Editing a minibinder against Bacteroides serine acetyltransferase

The target is serine acetyltransferase from Bacteroides, possibly just one domain of it: MNIIELLLSLQLRGWYRIPHFMLALLGLEIPKQVIFNDKNLGGVKFVHRSPGTILHPMTRLGKNVHIYQNVTIGKSRPWDATQKEGGCYIMDDAIICAGAKLLFSDKTLIVGKGTVIGANAVLTQSTGDYEIWAGIPARKIGIRK

The starting design is a minibinder of 63 residues: SNEDLIASIEELLGMFEMLYKAFKAMLEDEGSPFDKEELKDFIKELEGAMAFVKKMLEEAKNQ

A model of the two together, with the target as the first chain:
């Protein structure tokens, strides 16, 4: 576990304020409402300490998910106070590459099991399993073996 | 590796110790803009987190 993963593990064990403050100093925002499979993050990896990564509170992370730097999970319509809380579920073994933006609306955005979201991709629709998505807006470009 | 884990824990403790010294200094500084009651609460939480992480370090070294 790297220092980011250790801080998150402490946050899940009830030392929220200090780990959250230190994560913010390190350039991350990961609210306590973010769901992991266990107190050791279910094997989730914050690759290269994931600086600039900001997760929405309605995020759920499957086992062994890899999250790179500058990843954003947020609402698609930040100006719309009436937008319902959808959320984002990132299923087991998914890879969220550097700079990817996962933007949900009124429905939950699902990244399928083993799916890769390419660097700087802007995802606004759910994926299947073991797919490769890239671009702005993100589109399926292949299948992960 | 266990060595990589130990190194990460030691780095975290170093950051906690720096933060602890800063909060203690702010608590004793009459010109500090920070609420003294909130500072005491942060220091107490930090002391608990440091004790837990020190125990993690001992366990990792005593494989």
């Amino acid at each position: 576990m790297n220092i980011i993963e250790l801080l998150l593990s402490l946050q899940l064990r009830g030392w929220y304020r200090i780990p959250h403050f230190m994560l913010a100093l390190l350039g991350l925002e990961i609210p306590k409402q973010v769901i992991f499979n266990d107190k050791n993050l279910g094997g989730v990896k914050f690759v290269h300490r994931s600086p600039g990564t900001i997760l929405h509170p309605m995020t759920r992370l499957g086992k062994n998910v890899h999250i790179y730097q500058n990843v954003t999970i947020g609402k698609s319509r930040p100006w719309d106070a009436t937008q319902k809380e959808g959320g984002c579920y990132i299923m087991d073994d998914a890879i969220i590459c550097a700079g990817a933006k996962l933007l949900f609306s009124d429905k939950t955005l699902i990244v399928g099991k083993g799916t890769v979201i390419g660097a700087n991709a802007v995802l606004t629709q759910s994926t299947g399993d073991y797919e490769i998505w890239a671009g702005i807006p993100a589109r399926k470009i292949g299948i992960r073996k | 590796s266990n060595e990589d884990l130990i190194a990460s824990i030691e780095e975290l403790l170093g950051m906690f110790e720096m933060l602890y010294k800063a909060f203690k200094a702010m608590l004793e500084d009459e010109g500090s803009p920070f609420d003294k009651e909130e500072l005491k609460d942060f220091i107490k939480e930090l002391e608990g987190a440091m004790a837990f992480v020190k125990k993690m370090l001992e366990e990792a070294k005593n494989q």

The site is largely hydrophobic. Target residues Ile3, Leu6, Leu7, Leu10, Ile18, Pro19, Phe21, Met22 and Leu26 lie in helices, as do the charged Arg13 and Arg17, while Met1, Asn2, Trp15 and Arg49 lie in loops. The binder meets them with two helices, using positions 8 to 23 on the first and 38 to 53 on the second.

All structures and outcomes here come from computation, and none from experiment. Each round makes its edits to the working design, meaning the best binder so far, and is compared with it.

Q: On the second helix, binder Asp41 makes a backbone hydrogen bond to target Arg17. Binder Glu45 forms a salt bridge with that arginine and hydrogen bonds to the target backbone from Tyr16 to Ile18. Hypothetically, would p.Asp41Glu + p.Glu45Gln make binding worse or better?

A: Far worse, in the prediction. Glu41 only grazes target Arg17, and Gln45 hardly reaches target Trp15, Arg17 or Ile18. Losing the polar grip on this stretch is the likely cost, though the two edits cannot be judged separately.

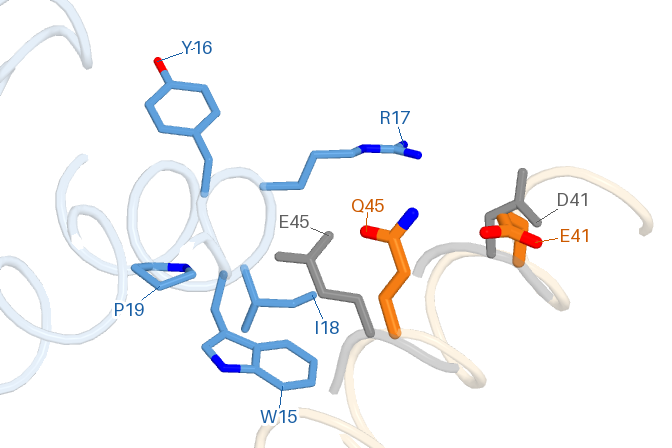
The edits p.Asp41Glu + p.Glu45Gln beside target Trp15 to Pro19, with old side chains gray, new ones orange and target residues blue. Here and below, any dashes link polar atoms that lie close in one sampled model; the description keeps to bonds found in a majority of the models.

Q: Farther along that helix, binder Gly48 skims target Trp15, and binder Phe52 rests against target Leu10, Arg13 and Trp15. Up, down or flat: where does p.Gly48Asn + p.Phe52Leu take predicted binding?

A: Down, by a lot. Asn48 reaches target Trp15, but Leu52 gives up target Arg13, and binder Glu45 loses some contacts too. Position 52 may need the reach of an aromatic ring, although the asparagine could share the blame.

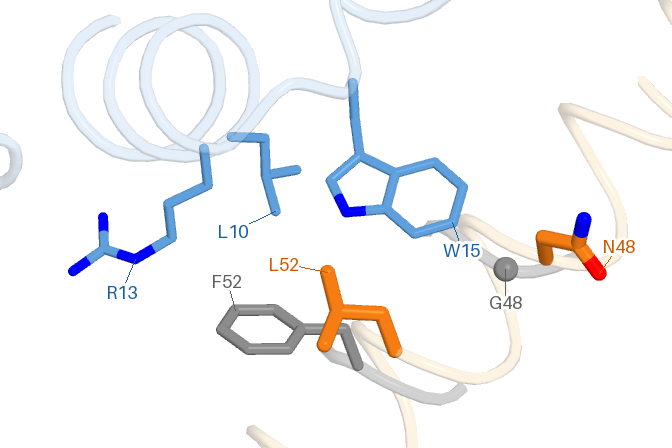
The edits p.Gly48Asn + p.Phe52Leu with target Leu10, Arg13 and Trp15.

Q: Binder Leu19, on the first helix, touches target Ile18, while binder Asp41 has its backbone bond to target Arg17. With p.Leu19Ile + p.Asp41Trp, is binding tightened or loosened?

A: Greatly loosened, by the look of the prediction. The binder cannot be placed reliably on the target, so there are no contacts to explain the result. The starting sequence remains the working design.

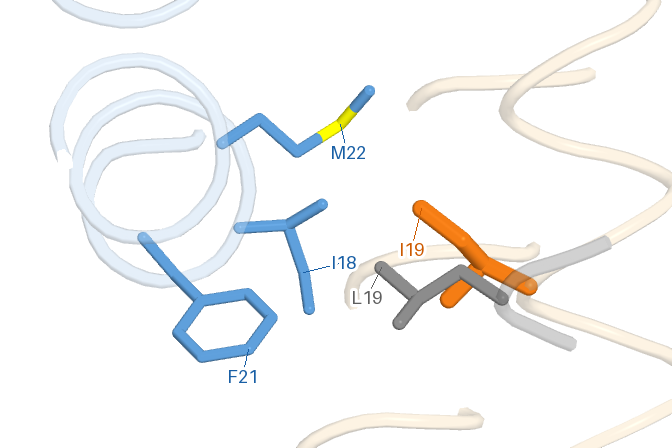
The edit p.Leu19Ile near target Ile18, Phe21 and Met22.

Q: On the second helix, binder Ala49 touches only target Trp15, and binder Phe52 lies against target Leu10, Arg13 and Trp15. Would p.Ala49Ile + p.Phe52Tyr be expected to bind worse or better?

A: Better, and both edits enter the working design. Ile49 spans target Trp15, Ile18 and Pro19, while Tyr52 keeps the ring's contacts and adds a hydrogen bond to target Arg13. Fuller hydrophobic packing, the new bond or both could account for the gain.

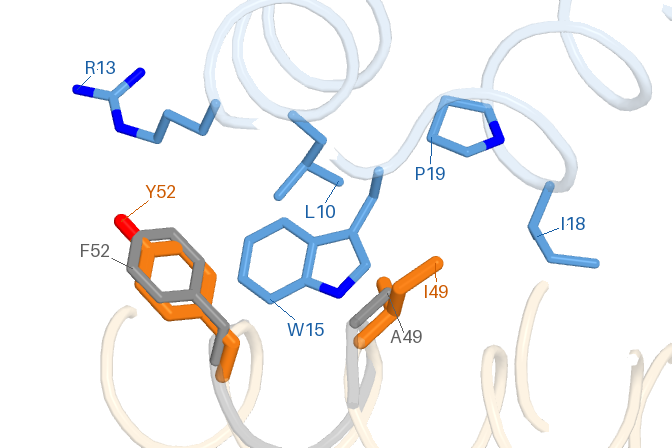
The edits p.Ala49Ile + p.Phe52Tyr among target Leu10, Arg13, Trp15, Ile18 and Pro19.

Q: Binder Phe42, also on the second helix, sits against target Arg17 and Ile18. Does p.Phe42Trp send modelled binding up or down, or leave it flat?

A: Up, so the edit is carried forward. Trp42 holds both contacts and extends to target Phe21, and binder Leu19 and Leu46 settle against target Ile18. The larger ring probably covers this hydrophobic patch more completely.

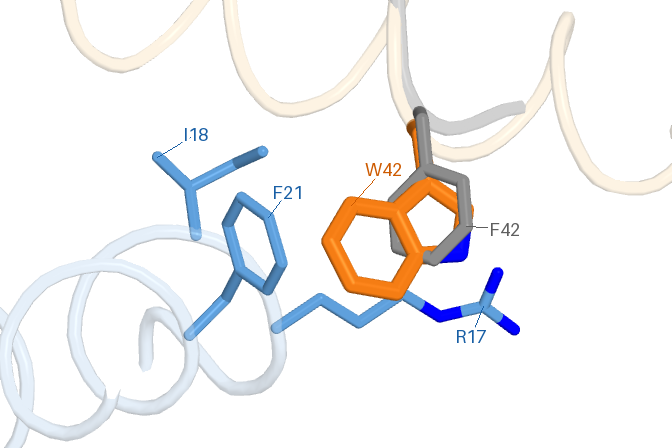
The edit p.Phe42Trp with target Arg17, Ile18 and Phe21.

Q: Binder Glu45 lies against target Arg17 and Ile18 and bonds to the target backbone from Tyr16 to Ile18. Does p.Glu45Tyr tighten or loosen binding?

A: It loosens predicted binding sharply. Tyr45 touches target Trp15 and keeps some backbone bonds, but loses the one to target Ile18, and binder Tyr52 loses its bond to target Arg13. A bulky ring seems a poor fit where a slender acid meets the backbone.

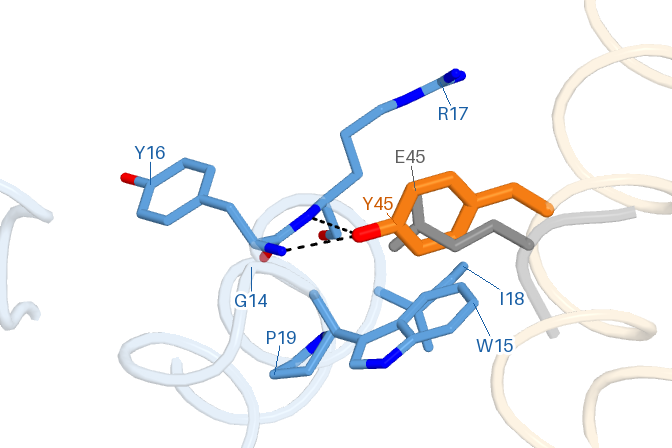
The edit p.Glu45Tyr beside target Gly14 to Pro19.

Q: Binder Ser8, on the first helix, hydrogen bonds to the backbone of target Met1 and touches target Asn2. Binder Val53, on the second, touches target Leu10. Would p.Ser8Tyr + p.Val53Tyr make a worse binder or a better one?

A: A much worse one, as computed. Tyr8 spreads over target Met1 to Ile3 without the serine's hydrogen bond. Tyr53 bonds to the backbone of target Leu6, but the first helix loses contacts with target Leu6, Leu10 and Leu26. One or both rings may push the surrounding packing out of place.

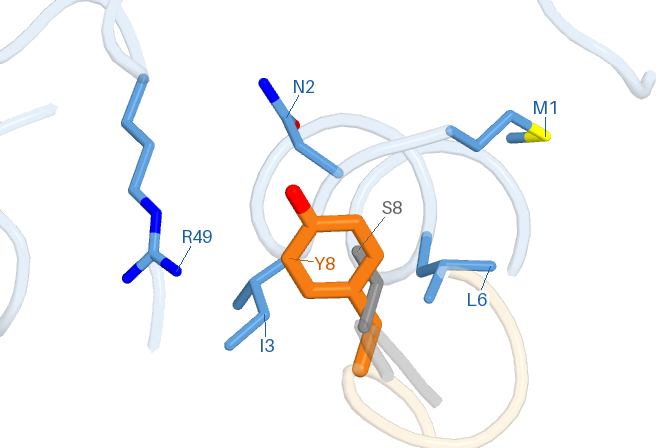
The edit p.Ser8Tyr with target Met1, Asn2, Ile3, Leu6 and Arg49.

Q: In the working design, binder Asp41 only brushes target Arg17, and binder Gly48 scarcely meets target Trp15. Up, down or flat: what is predicted for binding with p.Asp41Leu + p.Gly48Glu?

A: Up, and the working design takes both. Leu41 lies against target Arg17, which gains a salt bridge with binder Glu38. Glu48 both touches and hydrogen bonds to target Trp15. Either position may benefit from engaging the target more fully, and replacing glycine may also steady the helix.

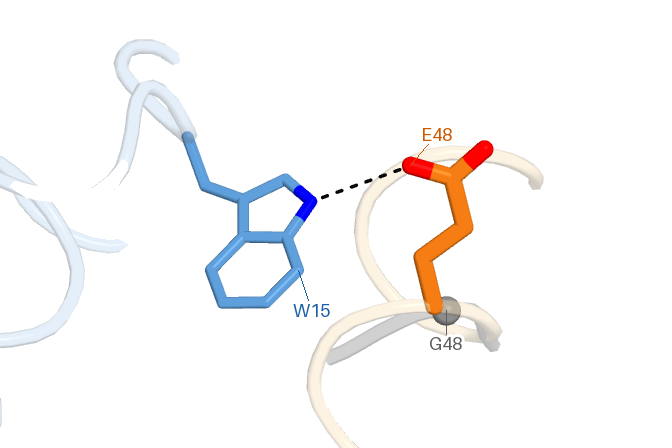
The edit p.Gly48Glu beside target Trp15.

Q: Binder Ser8 bonds to the backbone of target Met1, and binder Leu46, on the second helix, contacts target Ile18. With p.Ser8Ile + p.Leu46Gln, is binding tightened or loosened?

A: Loosened, going by the model. Ile8 touches target Asn2 and Ile3 but has no hydroxyl for the backbone bond, and binder Glu11 loses its salt bridge with target Arg49. Gln46 still meets target Ile18. The lost polar links may be responsible, or the amide placed against a hydrophobic surface.

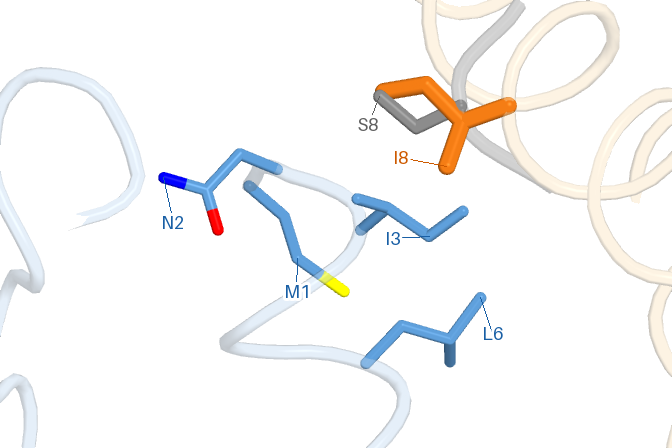
The edit p.Ser8Ile with target Met1, Asn2, Ile3 and Leu6.

Q: Binder Leu19 now touches target Ile18 and Met22, and binder Ile49 touches target Leu10, Trp15, Ile18 and Pro19. Hypothetically, is p.Leu19Val + p.Ile49Val worse for binding or better?

A: Neither, as predicted binding is about the same, and the working design stays. Val19 keeps only target Met22, and Val49 only target Trp15. Smaller hydrophobic residues seem tolerable, perhaps helped by binder Met15 reaching target Leu26 and binder Glu45 regaining its bond to the target Tyr16 backbone.

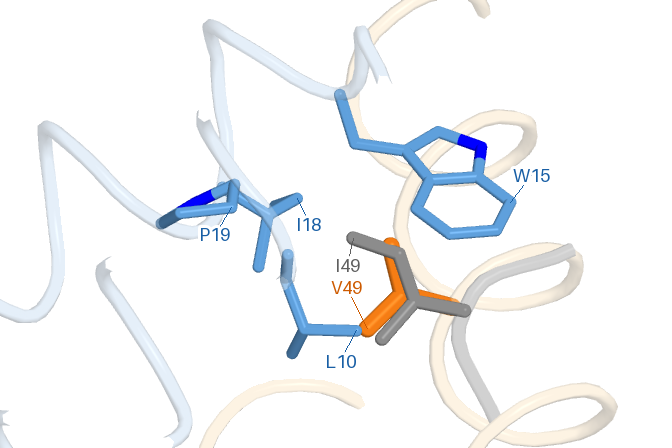
The edit p.Ile49Val among target Leu10, Trp15, Ile18 and Pro19.

Q: Binder Glu45 nestles against target Trp15, Arg17 and Ile18, bonding to the backbone of the latter two. Is computed binding up, down or flat with p.Glu45Leu?

A: Steeply down. Leu45 finds no lasting contact with the target, and binder Leu19 and Phe23 come away from target Ile18. A leucine side chain cannot hydrogen bond, which suggests that the glutamate's bonds help seat both helices.

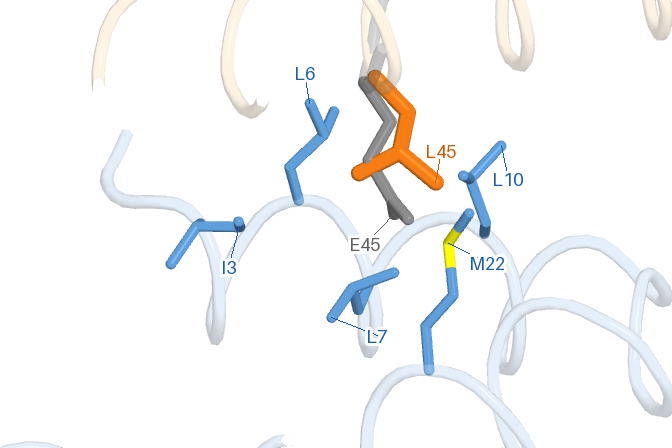
The edit p.Glu45Leu, with the old binder laid onto the new pose, and target Ile3, Leu6, Leu7, Leu10 and Met22.

Q: Binder Glu48 leans on target Trp15 and hydrogen bonds to it. Does p.Glu48Arg tighten binding or loosen it?

A: The prediction is looser binding. Arg48 still touches the tryptophan, but the hydrogen bond goes, along with some first-helix contacts to target Leu10 and Ile18. Glutamate can accept a bond from the indole NH and arginine cannot, which plausibly explains the difference. Positive charge may also be unwelcome near the target's arginines.

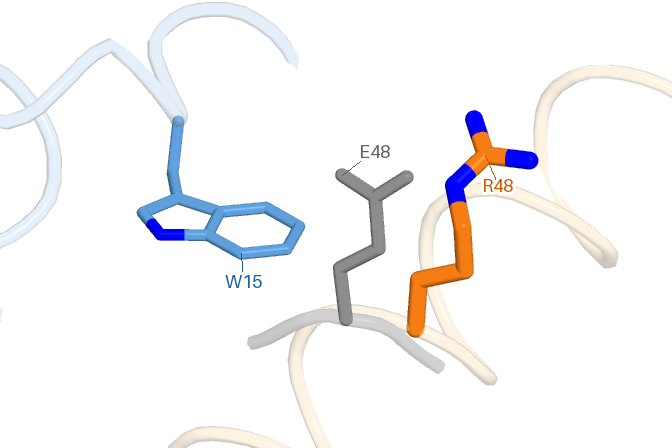
The edit p.Glu48Arg beside target Trp15.

Q: Binder Trp42 covers target Arg17, Ile18 and Phe21, and binder Glu45 bonds to the target backbone at Arg17 and Ile18. Would p.Trp42Tyr + p.Glu45Gln leave binding worse or better?

A: Worse, according to the model. Tyr42 falls short of target Phe21, while Gln45 this time keeps the glutamate's contacts. The smaller ring is a plausible cause, but a neutral amide may also hold the backbone less firmly than a carboxylate.

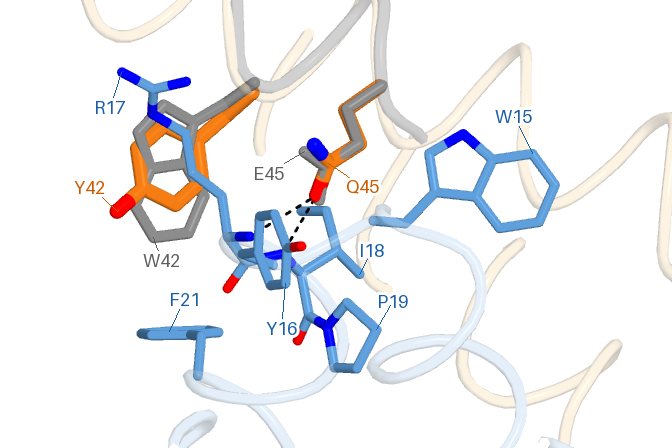
The edits p.Trp42Tyr + p.Glu45Gln with target Trp15 to Pro19 and Phe21.

Q: Binder Ser8 meets target Met1 and Asn2, and binder Val53 meets target Leu10. Up, down or flat: how does p.Ser8Met + p.Val53Trp affect predicted binding?

A: Far down. Met8 touches target Asn2, Ile3 and Leu6, and Trp53 touches target Leu6 and Leu10. However, the bond to target Met1 disappears, binder Glu11 parts from target Arg49, and binder Leu12 leaves target Leu6. The larger side chains appear to displace useful contacts in making their own.

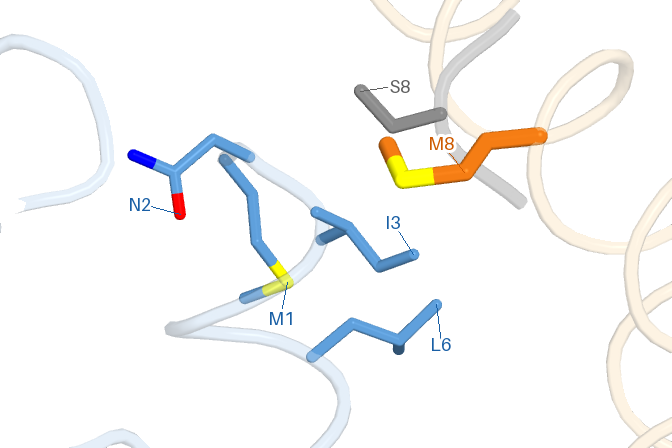
The edit p.Ser8Met with target Met1, Asn2, Ile3 and Leu6.

Q: Binder Phe16, on the first helix, sits among target Leu7, Leu10, Ile18 and Met22. With p.Phe16Met, is modelled binding tightened or loosened?

A: Seemingly neither, so the phenylalanine stays. Met16 touches only target Met22, while binder Leu12 picks up target Ile3 and binder Met15 picks up target Leu26. These hydrophobic neighbours may make up for the missing ring.

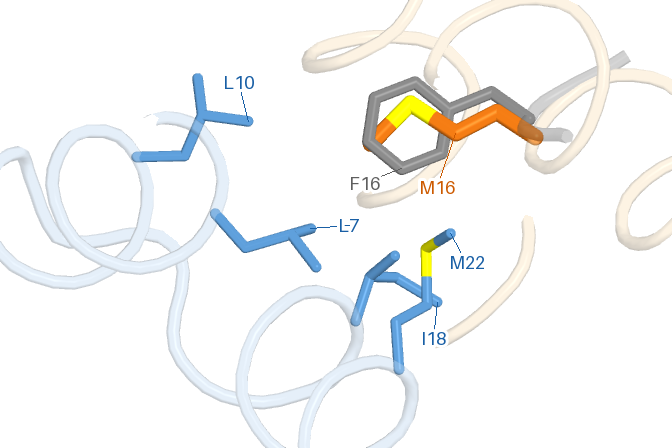
The edit p.Phe16Met among target Leu7, Leu10, Ile18 and Met22.

Q: On the second helix, binder Glu38 forms a salt bridge with target Arg17, and binder Glu45 holds the target backbone at Arg17 and Ile18. Hypothetically, would p.Glu38Asp + p.Glu45Arg bind worse or better?

A: It is predicted to bind far worse. The shorter Asp38 makes no consistent contact, Arg45 merely grazes target Ile18, and binder Leu41 loses target Arg17. An arginine side chain cannot accept bonds from backbone NH groups and probably repels the target's arginine, though the lost salt bridge may contribute too.

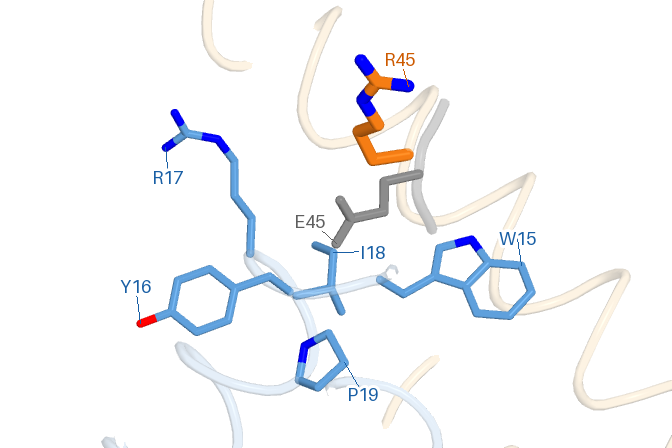
The edit p.Glu45Arg beside target Trp15 to Pro19.

The best design overall is the working design from round 8, carrying p.Asp41Leu + p.Phe42Trp + p.Gly48Glu + p.Ala49Ile + p.Phe52Tyr. It is predicted to bind far better than the start, and its interface is modelled with confidence.

Its sequence is: SNEDLIASIEELLGMFEMLYKAFKAMLEDEGSPFDKEELKLWIKELEEIMAYVKKMLEEAKNQ

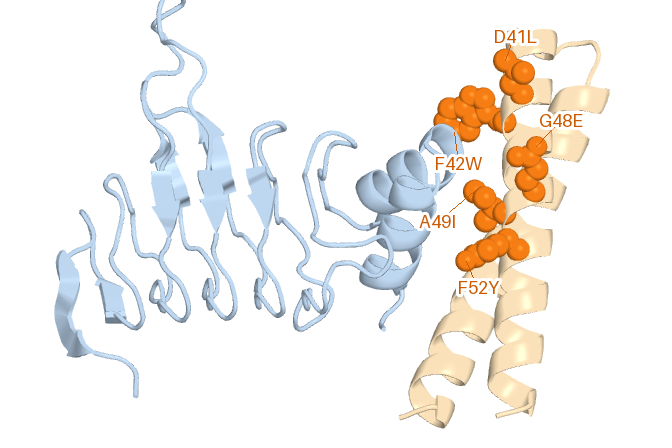
The whole final complex, with the target pale blue, the binder pale orange and side chains that differ from the start as orange spheres.

So what does this target want? Along the binder's first helix, the predictions favor a hydrophobic face of Leu12, Met15, Phe16, Leu19 and Phe23, with some tolerance for methionine at 16 or valine at 19. At its edge they favor a small, polar Ser8 for the target Met1 backbone, beside a Glu11 that pairs with target Arg49.

On the second helix, they favor glutamate at 45 to hold the target backbone at Arg17 and Ile18, a large aromatic at 42 to reach target Phe21, and a hydrogen bond acceptor such as glutamate at 48 for target Trp15. Binder Leu41 and Glu38 engage target Arg17, a branched hydrophobic residue at 49 meets target Trp15, and binder Tyr52 bonds to target Arg13, although the edits at 41, 49 and 52 are supported only as parts of pairs.

The predictions disfavor replacing binder Glu45 or putting arginine at 48. On the evidence of paired edits, they also disfavor shrinking the side chains at 42 or 52 and adding bulk at 8 and 53, even when that bulk brings new contacts.